Client: The target is a Ysc84 actin-binding domain-containing protein from Campylobacterota, possibly just one domain of it: MTKTKFKGLLLALLVGLSTFSMAESAKELDHDANMAINKFIDDVKGGDAFLVKAKAFLVFPSIKEAGFFVGGKYGEGVLRVGRTTKGYYRITAASIGFQMGMQESSMIIAFNSDKALNAFLMSDDEWETDVDGKIAVAEWNSKEELDDIDFKDPMIAFVFDSKGLMGSFTMEGTKFERIKPD

The starting design is a 71-residue minibinder: SAQVVQKYLDIVEGLHNGDKKRAEEVFIDFLRKFGHNYTKELILWMVDVVLSVQGLDEHYDFFKRIVEREL

Predicted complex (target, then binder):
């Protein structure tokens, strides 16, 4: 490696480290989660009542997906029991991109059973879809009320407030990891 | 693991039934069999979340004292 290429690599690493150190604080995540919950309640008919009935729920205010042949998803969020934050989580997925560009969405994941919630909480370093459990993805529209839908799934994800390219949402290969933000 | 999940389900059932002694027995068994696989912080966090979901927050200090005694 020439000195010029080595200096370029070192600079790229330093920029990468600086970008990583700008991750959201707990206070910022809690604030963003509140805003996302308010948007969910405004946009999803019956969403408020559903969140009250859930055992707990995860809120990811901003999940970014970017792809150029190979892509990934990344977001940070909170675990809520009622109005109280009980923990913080990172969501990640790696995918072979079928879309060129970027997408940003919000997501709420409701836990509807104690067993499913406990299995999620008590997983080792990470929880992965289709390995440790399944998450049903609900396609929500304004014509249906949550009380009229039979949500028997132990974990149900709602994707909303999407910006950017459209695509089928999938939980395949998705991982969740508890984090301790500043 | 499924065994750890079942222990916590049994603890909650004992508390809801008013059988605090049974809940304590199950929790001590969990700590002795699995407690060294976790940090004290992680165990207390699991207890906090599980009790909060069930509206059983008043029992947190009871289980915290057991953790401090057994680990």
């Amino acid at each position: 490696m020439t000195k010029t290429k080595f200096k370029g690599l070192l600079l790229a690493l330093l920029v990468g480290l600086s970008t990583f150190s700008m991750a959201e604080s707990a206070k910022e995540l809690d604030h963003d989660a509140n805003m996302a919950i308010n948007k969910f309640i405004d946009d999803v008919k019956g969403g408020d009542a559903f969140l009250v009935k859930a055992k707990a729920f995860l809120v990811f205010p901003s999940i970014k997906e970017a792809g150029f042949f190979v892509g990934g998803k990344y977001g940070e969020g909170v675990l809520r029991v009622g109005r109280t934050t009980k923990g913080y989580y990172r969501i990640t997925a790696a995918s072979i991109g079928f879309q060129m560009g970027m997408q940003e969405s919000s997501m709420i994941i409701a836990f509807n059973s104690d067993k499913a919630l406990n299995a999620f909480l008590m997983s080792d370093d990470e929880w992965e879809t289709d390995v440790d459990g399944k998450i049903a993805v609900a396609e929500w529209n304004s014509k249906e009320e949550l009380d009229d839908i039979d949500f028997k799934d132990p974990m149900i994800a709602f994707v909303f407030d999407s910006k950017g390219l459209m695509g089928s949402f999938t939980m395949e290969g998705t991982k969740f990891e508890r984090i301790k933000p500043d | 693991s499924a065994q750890v999940v079942q222990k916590y389900l049994d603890i909650v059932e004992g508390l809801h039934n008013g059988d605090k002694k049974r809940a304590e027995e199950v929790f001590i068994d969990f700590l002795r069999k699995f407690g060294h696989n976790y940090t004290k912080e992680l165990i207390l966090w699991m207890v906090d979340v599980v009790l909060s979901v069930q509206g059983l927050d008043e029992h947190y200090d009871f289980f915290k004292r057991i953790v401090e005694r057994e680990l």

Where does it sit?

Consultant: Its first and third helices lie against a target helix that includes Asp114, Leu121 and Met122, and against nearby strands carrying Lys86 and Arg178. Structures and outcomes here are computed rather than measured, with each effect reflecting how a model rates the predicted interface.

Client: The first trial is Leu9→Asn, Leu42→Asp and Trp45→Ser. Leu9 rests against target Asp114 and Lys115, and Leu42 grazes Arg178. Trp45 touches target Leu121 and Arg178 and hydrogen-bonds to the Lys86 backbone. Tell me what these mutations do to affinity.

Consultant: They lower predicted affinity sharply, leaving no reliable binding pose. Replacing large hydrophobic side chains with smaller polar ones probably strips away packing, though the blame can't be divided. The start remains the working design.

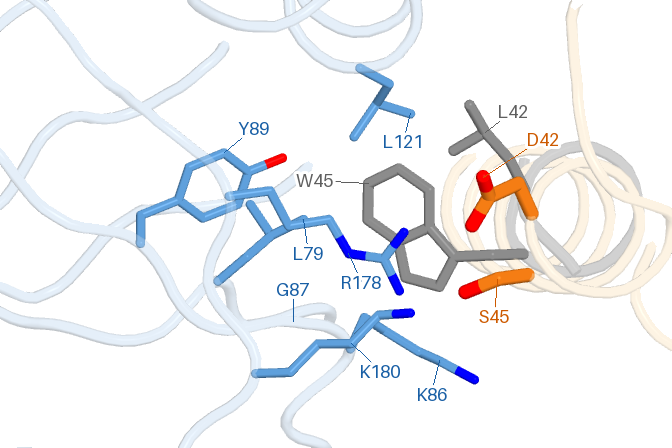
Trp45→Ser and Leu42→Asp overlaid on the earlier pose near target Lys86, Leu121 and Arg178, with old side chains gray, new ones orange and target residues blue. These views use one predicted model apiece and draw its polar contacts as dashes; the text goes by what most predictions agree on, which may be fewer bonds.

Client: Next come Ala2→Glu, Leu9→Glu and Tyr38→Phe. Ala2 has no lasting contact, Leu9 meets target Asp114 and Lys115, and Tyr38, in a binder loop, brushes target Met122. A gain or a loss for binding?

Consultant: A large predicted loss, and the binder's placement becomes uncertain. Glutamate at position 9 may repel the target's Asp114, but that mutation isn't tested alone.

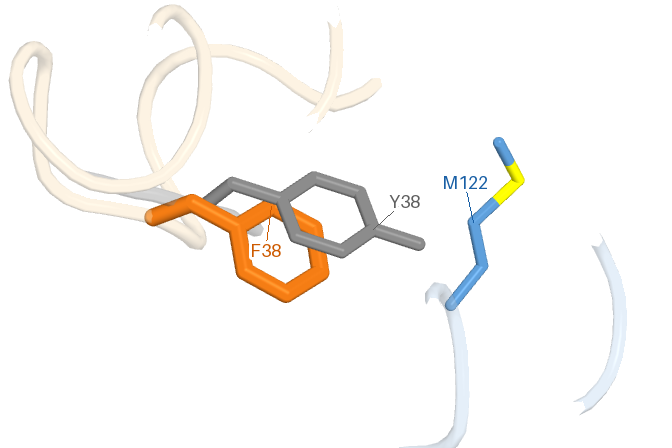
Tyr38→Phe overlaid on the earlier pose beside target Met122.

Client: Binder Tyr8 leans on target Met122, Glu41 forms salt bridges with Arg178 and Lys180, and Asp48 forms one with Lys86. Do Tyr8→Met, Glu41→Arg and Asp48→Tyr undermine what the working design does well?

Consultant: Yes, the prediction is far worse, with no dependable pose. A likely reason is that both acidic partners for the target's positive charges disappear, and one becomes positive itself.

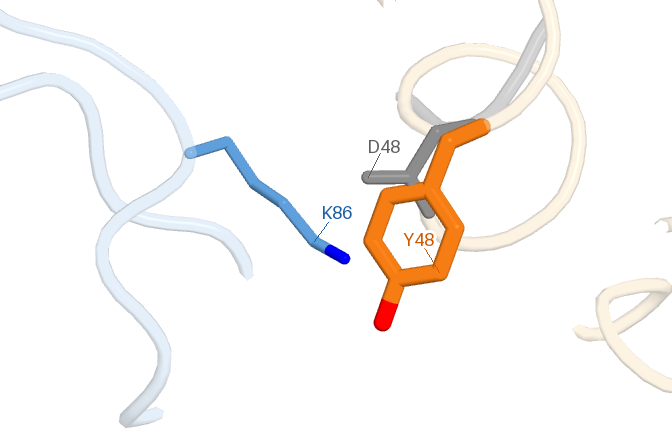
Asp48→Tyr overlaid on the earlier pose beside target Lys86.

Client: What does Tyr8→Phe alone do to affinity? That's the first-helix ring against target Met122.

Consultant: It raises predicted affinity greatly, and this becomes the working design. Phe8 touches the same methionine, so the contacts don't explain the gain. Perhaps a ring without a hydroxyl is easier to shield from water beside that nonpolar side chain.

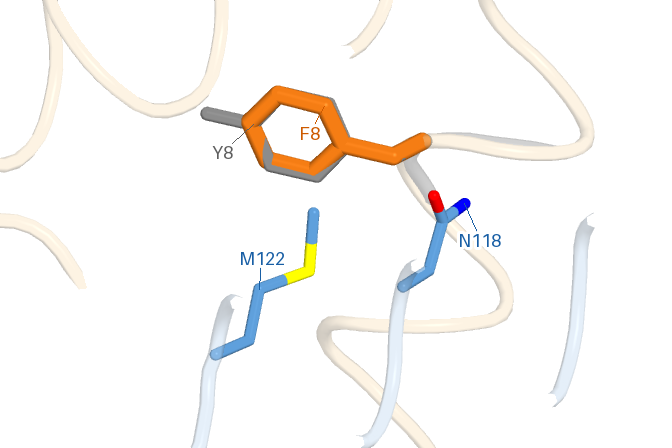
Tyr8→Phe with target Asn118 and Met122.

Client: Nearby, binder Val5 nestles against target Lys115, Asn118 and Ala119. Would Val5→Leu help or hurt the interaction?

Consultant: Hurt, and badly, in the model. No convincing pose remains. Leucine is also hydrophobic but reaches farther, which suggests that this spot against the target helix has little spare room.

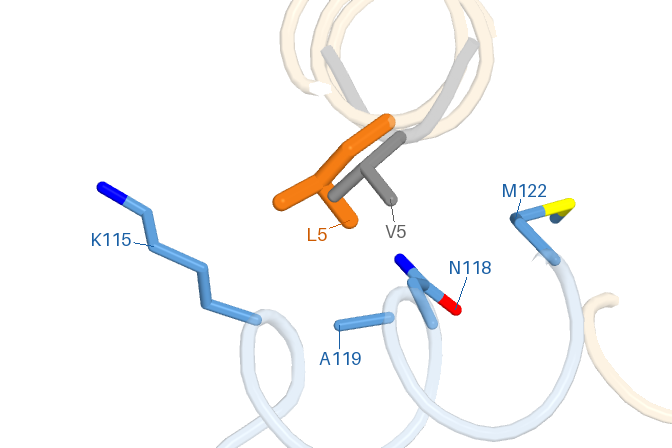
Val5→Leu with target Lys115, Asn118, Ala119 and Met122.

Client: In the binder's third helix, Val49 touches target Lys86 and Leu121, while Gln54 hydrogen-bonds to Asp114. Tell me what Val49→Tyr with Gln54→His does to affinity.

Consultant: The pair lowers expected affinity steeply, and the binder can't be placed reliably. Tyrosine may crowd the valine's space, or histidine may fail to reproduce glutamine's hydrogen bond.

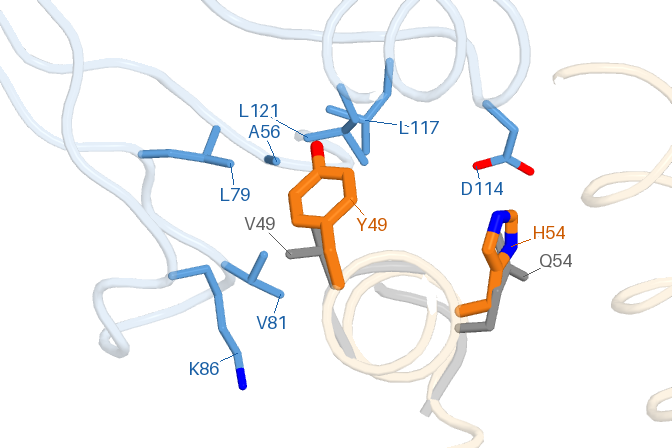
Val49→Tyr and Gln54→His overlaid on the earlier pose near target Lys86, Asp114 and Leu121.

Client: Would Met46→Ile with Gln54→Val be a gain or a loss? Met46 lies against target Met122, and Gln54 has that bond to Asp114.

Consultant: A heavy computed loss, without a trustworthy pose. Valine's side chain can't hydrogen-bond, and both replacements branch close to the backbone, which may suit the helix less well.

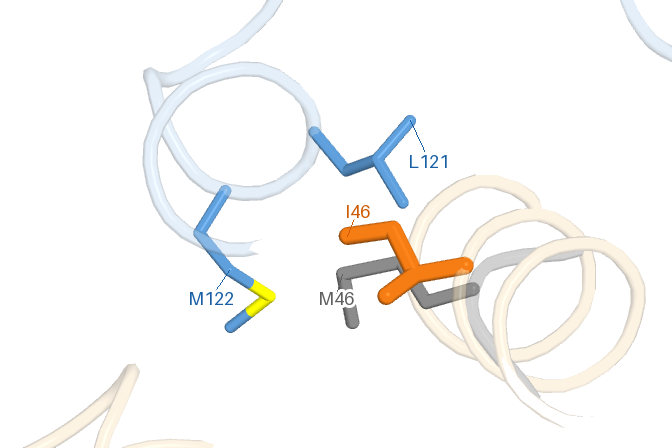
Met46→Ile with target Leu121 and Met122.

Client: Take Trp45→Leu, Asp48→Arg and Gln54→Met. The originals bond to the target's Lys86 backbone, Lys86 side chain and Asp114, respectively. Does this trial undermine the working design?

Consultant: Yes, predicted binding suffers severely and the pose is unresolved. Leucine and methionine are poor substitutes for hydrogen-bond donors, and arginine probably repels Lys86.

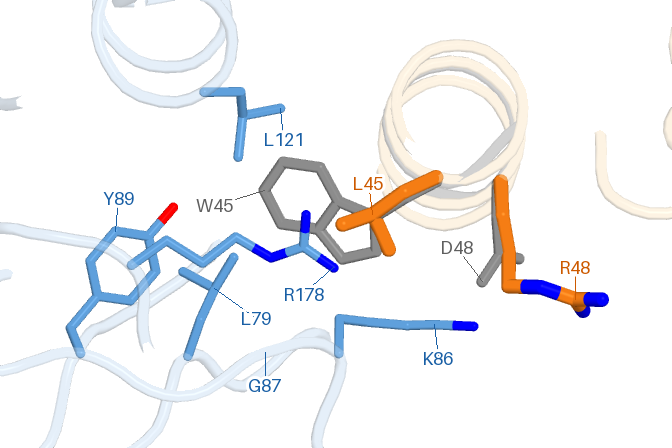
Trp45→Leu and Asp48→Arg overlaid on the earlier pose near target Lys86, Leu121 and Arg178.

Client: Back to binder Phe8, against target Met122. What does Phe8→Ile do to affinity?

Consultant: It lowers modelled affinity a great deal. Ile8 still reaches Met122 and adds target Asn118. Binder Tyr38 also settles against Met122, while Leu9 loses target Lys115. Those contacts don't readily explain the drop, but a flat ring may fit here better than a branched chain.

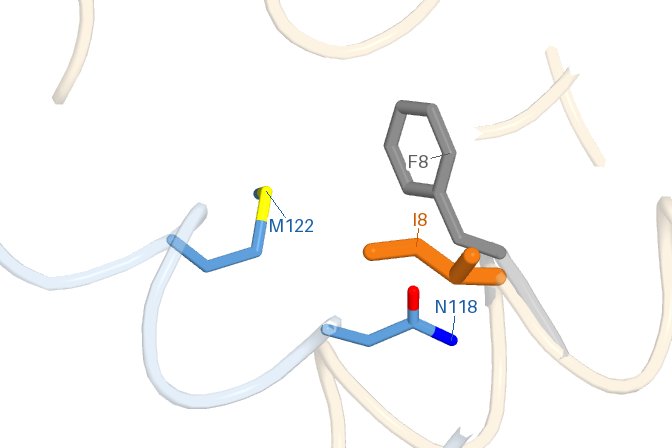
Phe8→Ile with target Asn118 and Met122.

Client: Would Tyr38→Thr with Met46→Ile help or hurt? Tyr38 only skims target Met122, whereas Met46 rests against it.

Consultant: Hurt considerably, by the prediction. Thr38 makes no lasting contact, Ile46 still touches Met122, and binder Leu9 loses target Lys115. Both trials containing Ile46 fare poorly, hinting that methionine's flexibility matters, although neither isolates it.

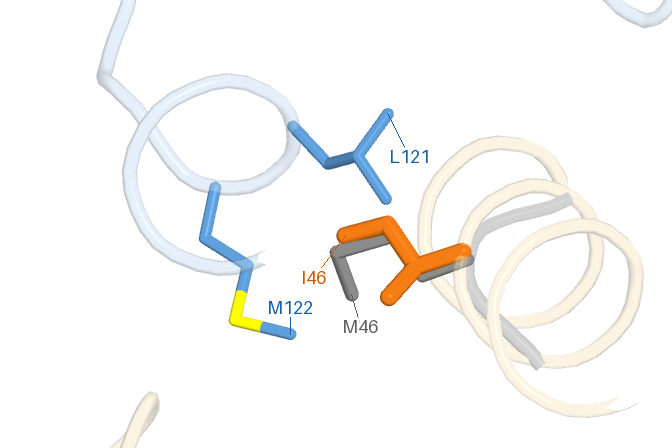
Met46→Ile beside target Leu121 and Met122.

Client: Now Tyr38→Met with Trp45→Tyr. Tyr38 grazes target Met122, and Trp45 bonds to the Lys86 backbone while touching Leu121 and Arg178. Tell me what happens to affinity.

Consultant: Predicted affinity rises, and both mutations join Phe8 in the working design. Tyr45 lies against target Lys86, Gly87, Leu121 and Arg178 and hydrogen-bonds to Tyr89. Met38 has no stable contact, so the new tyrosine is a plausible but unproven cause.

Elsewhere, binder Leu42 reaches target Asp124 and Met46 reaches Leu121, while Glu41 comes close to the like-charged Asp124. Binder Phe8 loses Met122, Leu9 loses Lys115, and Ser52 loses its hydrogen bond to Lys86.

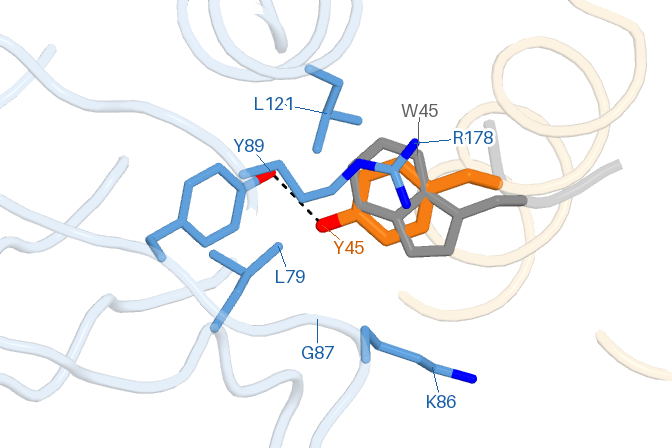
Trp45→Tyr with target Lys86, Gly87, Tyr89, Leu121 and Arg178.

Client: Binder Met46 now touches target Leu121 and Met122, and Gln54 still bonds to Asp114. Would Met46→Glu with Gln54→His be a gain or a loss?

Consultant: A major loss in the model, with no settled pose. Burying a charge against nonpolar side chains is probably costly, and histidine may again disturb the bond to Asp114.

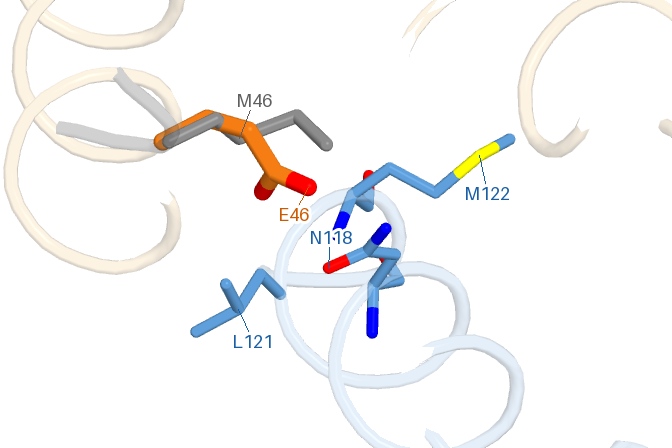
Met46→Glu overlaid on the earlier pose near target Asn118, Leu121 and Met122.

Client: Binder Leu9 touches target Asp114, Tyr45 bonds to Tyr89, and Asp48 pairs with Lys86. Do Leu9→Phe, Tyr45→Phe and Asp48→His undermine that arrangement?

Consultant: Yes, expected binding is much weaker, and the pose is unclear. Phe45 lacks the hydroxyl for Tyr89, and His48 lacks the negative charge for Lys86. Either could matter, as could extra bulk at position 9.

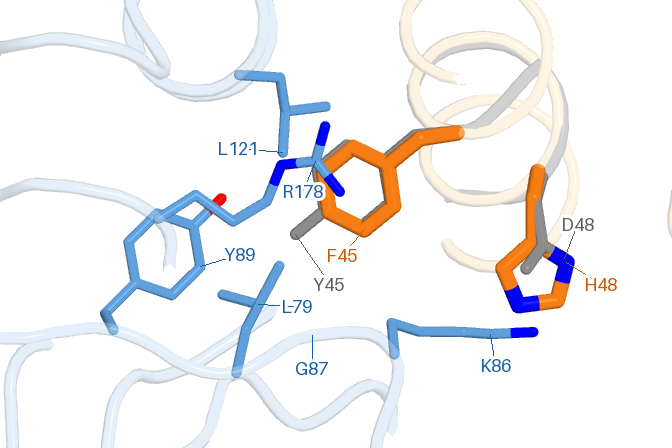
Tyr45→Phe and Asp48→His overlaid on the earlier pose near target Lys86, Tyr89 and Leu121.

Client: What do Met38→Tyr, Leu42→Lys and Phe62→His do to affinity? Leu42 touches target Asp124, while Met38 and the fourth helix's Phe62 have no consistent target contact.

Consultant: They raise computed affinity, and all three enter the working design. The restored Tyr38 rests on target Met122 and hydrogen-bonds to its backbone. Lys42 bonds to the backbones of target Leu121 and Ser123, and His62 stays unengaged. Backbone carbonyls at a helix's end often lack partners, so these donors plausibly suit the spot, though no single mutation can take the credit.

Binder Phe8 also regains target Met122, Val53 meets Leu117, and Glu41 is no longer close to Asp124. Binder Met46 loses Leu121, and Ser52 loses a contact with Val81.

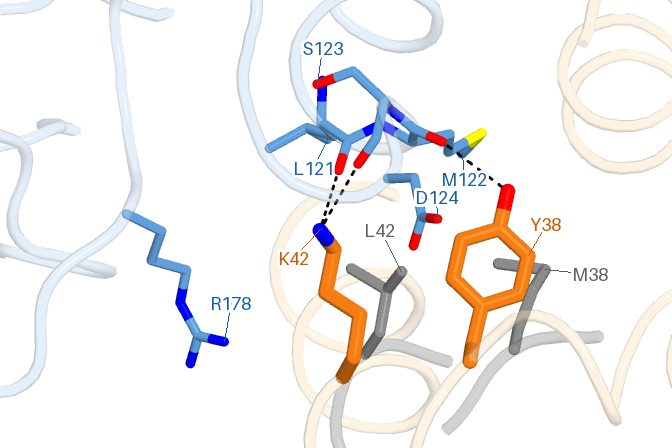
Leu42→Lys and Met38→Tyr with target Leu121, Met122, Ser123 and Asp124.

Client: Would Gly14→Ala, Lys42→Arg and Tyr45→Ile help or hurt? Gly14 has no regular target contact, Lys42 makes those backbone bonds, and Tyr45 bonds to target Tyr89 amid Lys86, Gly87, Leu121 and Arg178.

Consultant: They're predicted to hurt greatly, leaving no credible pose, so the working design stands. Isoleucine has neither ring nor hydroxyl, and arginine's broader tip may not fit where lysine's does.

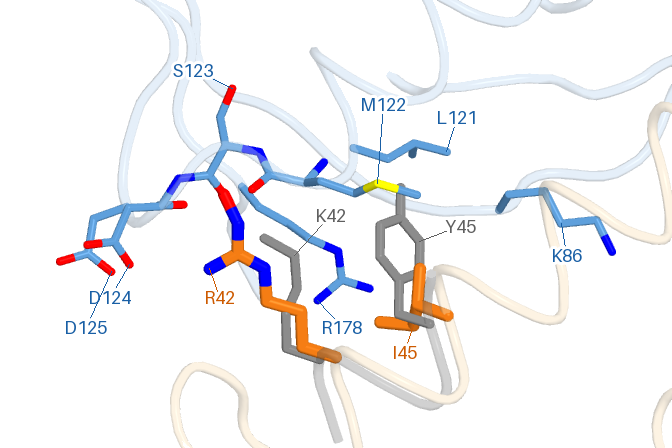
Tyr45→Ile and Lys42→Arg with target Lys86, Leu121, Ser123 and Arg178.

Client: Which design ranks best overall?

Consultant: The one carrying Tyr8→Phe, Leu42→Lys, Trp45→Tyr and Phe62→His. Its interface is confidently predicted and ranks far above the start. Its sequence is: SAQVVQKFLDIVEGLHNGDKKRAEEVFIDFLRKFGHNYTKEKILYMVDVVLSVQGLDEHYDHFKRIVEREL

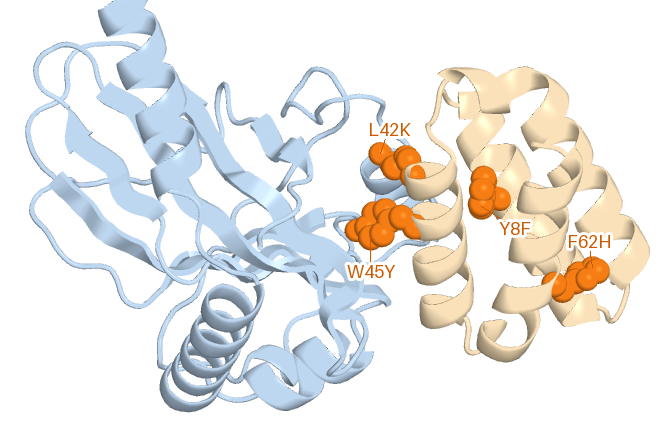
The whole final complex, with the target pale blue, the binder pale orange and side chains that differ from the start as orange spheres.

Client: So what does this target want from a binder?

Consultant: The predictions favor hydrophobic packing along the target helix: compact Val5, Leu9 nearby, and Val4, Phe8 and Met46 around target Met122. Binder Val49 and Val53 extend that packing onto the strands. They favor hydrogen bonds from Tyr38 and Lys42 to the target backbone at the helix's end, from Tyr45 to target Tyr89, and from Gln54 to target Asp114. Acidic Glu41 should face target Arg178 and Lys180, and Asp48 should face Lys86.

The clearest things to avoid are leucine at binder position 5 and isoleucine at 8, each tested alone. Less certainly, because the mutations come in groups, the predictions disfavor polar residues at 9, losing the acids at 41 and 48, branching or charge at 46, bulk at 49, replacing Gln54, and any side chain at 45 that doesn't combine a ring with a hydrogen-bond donor.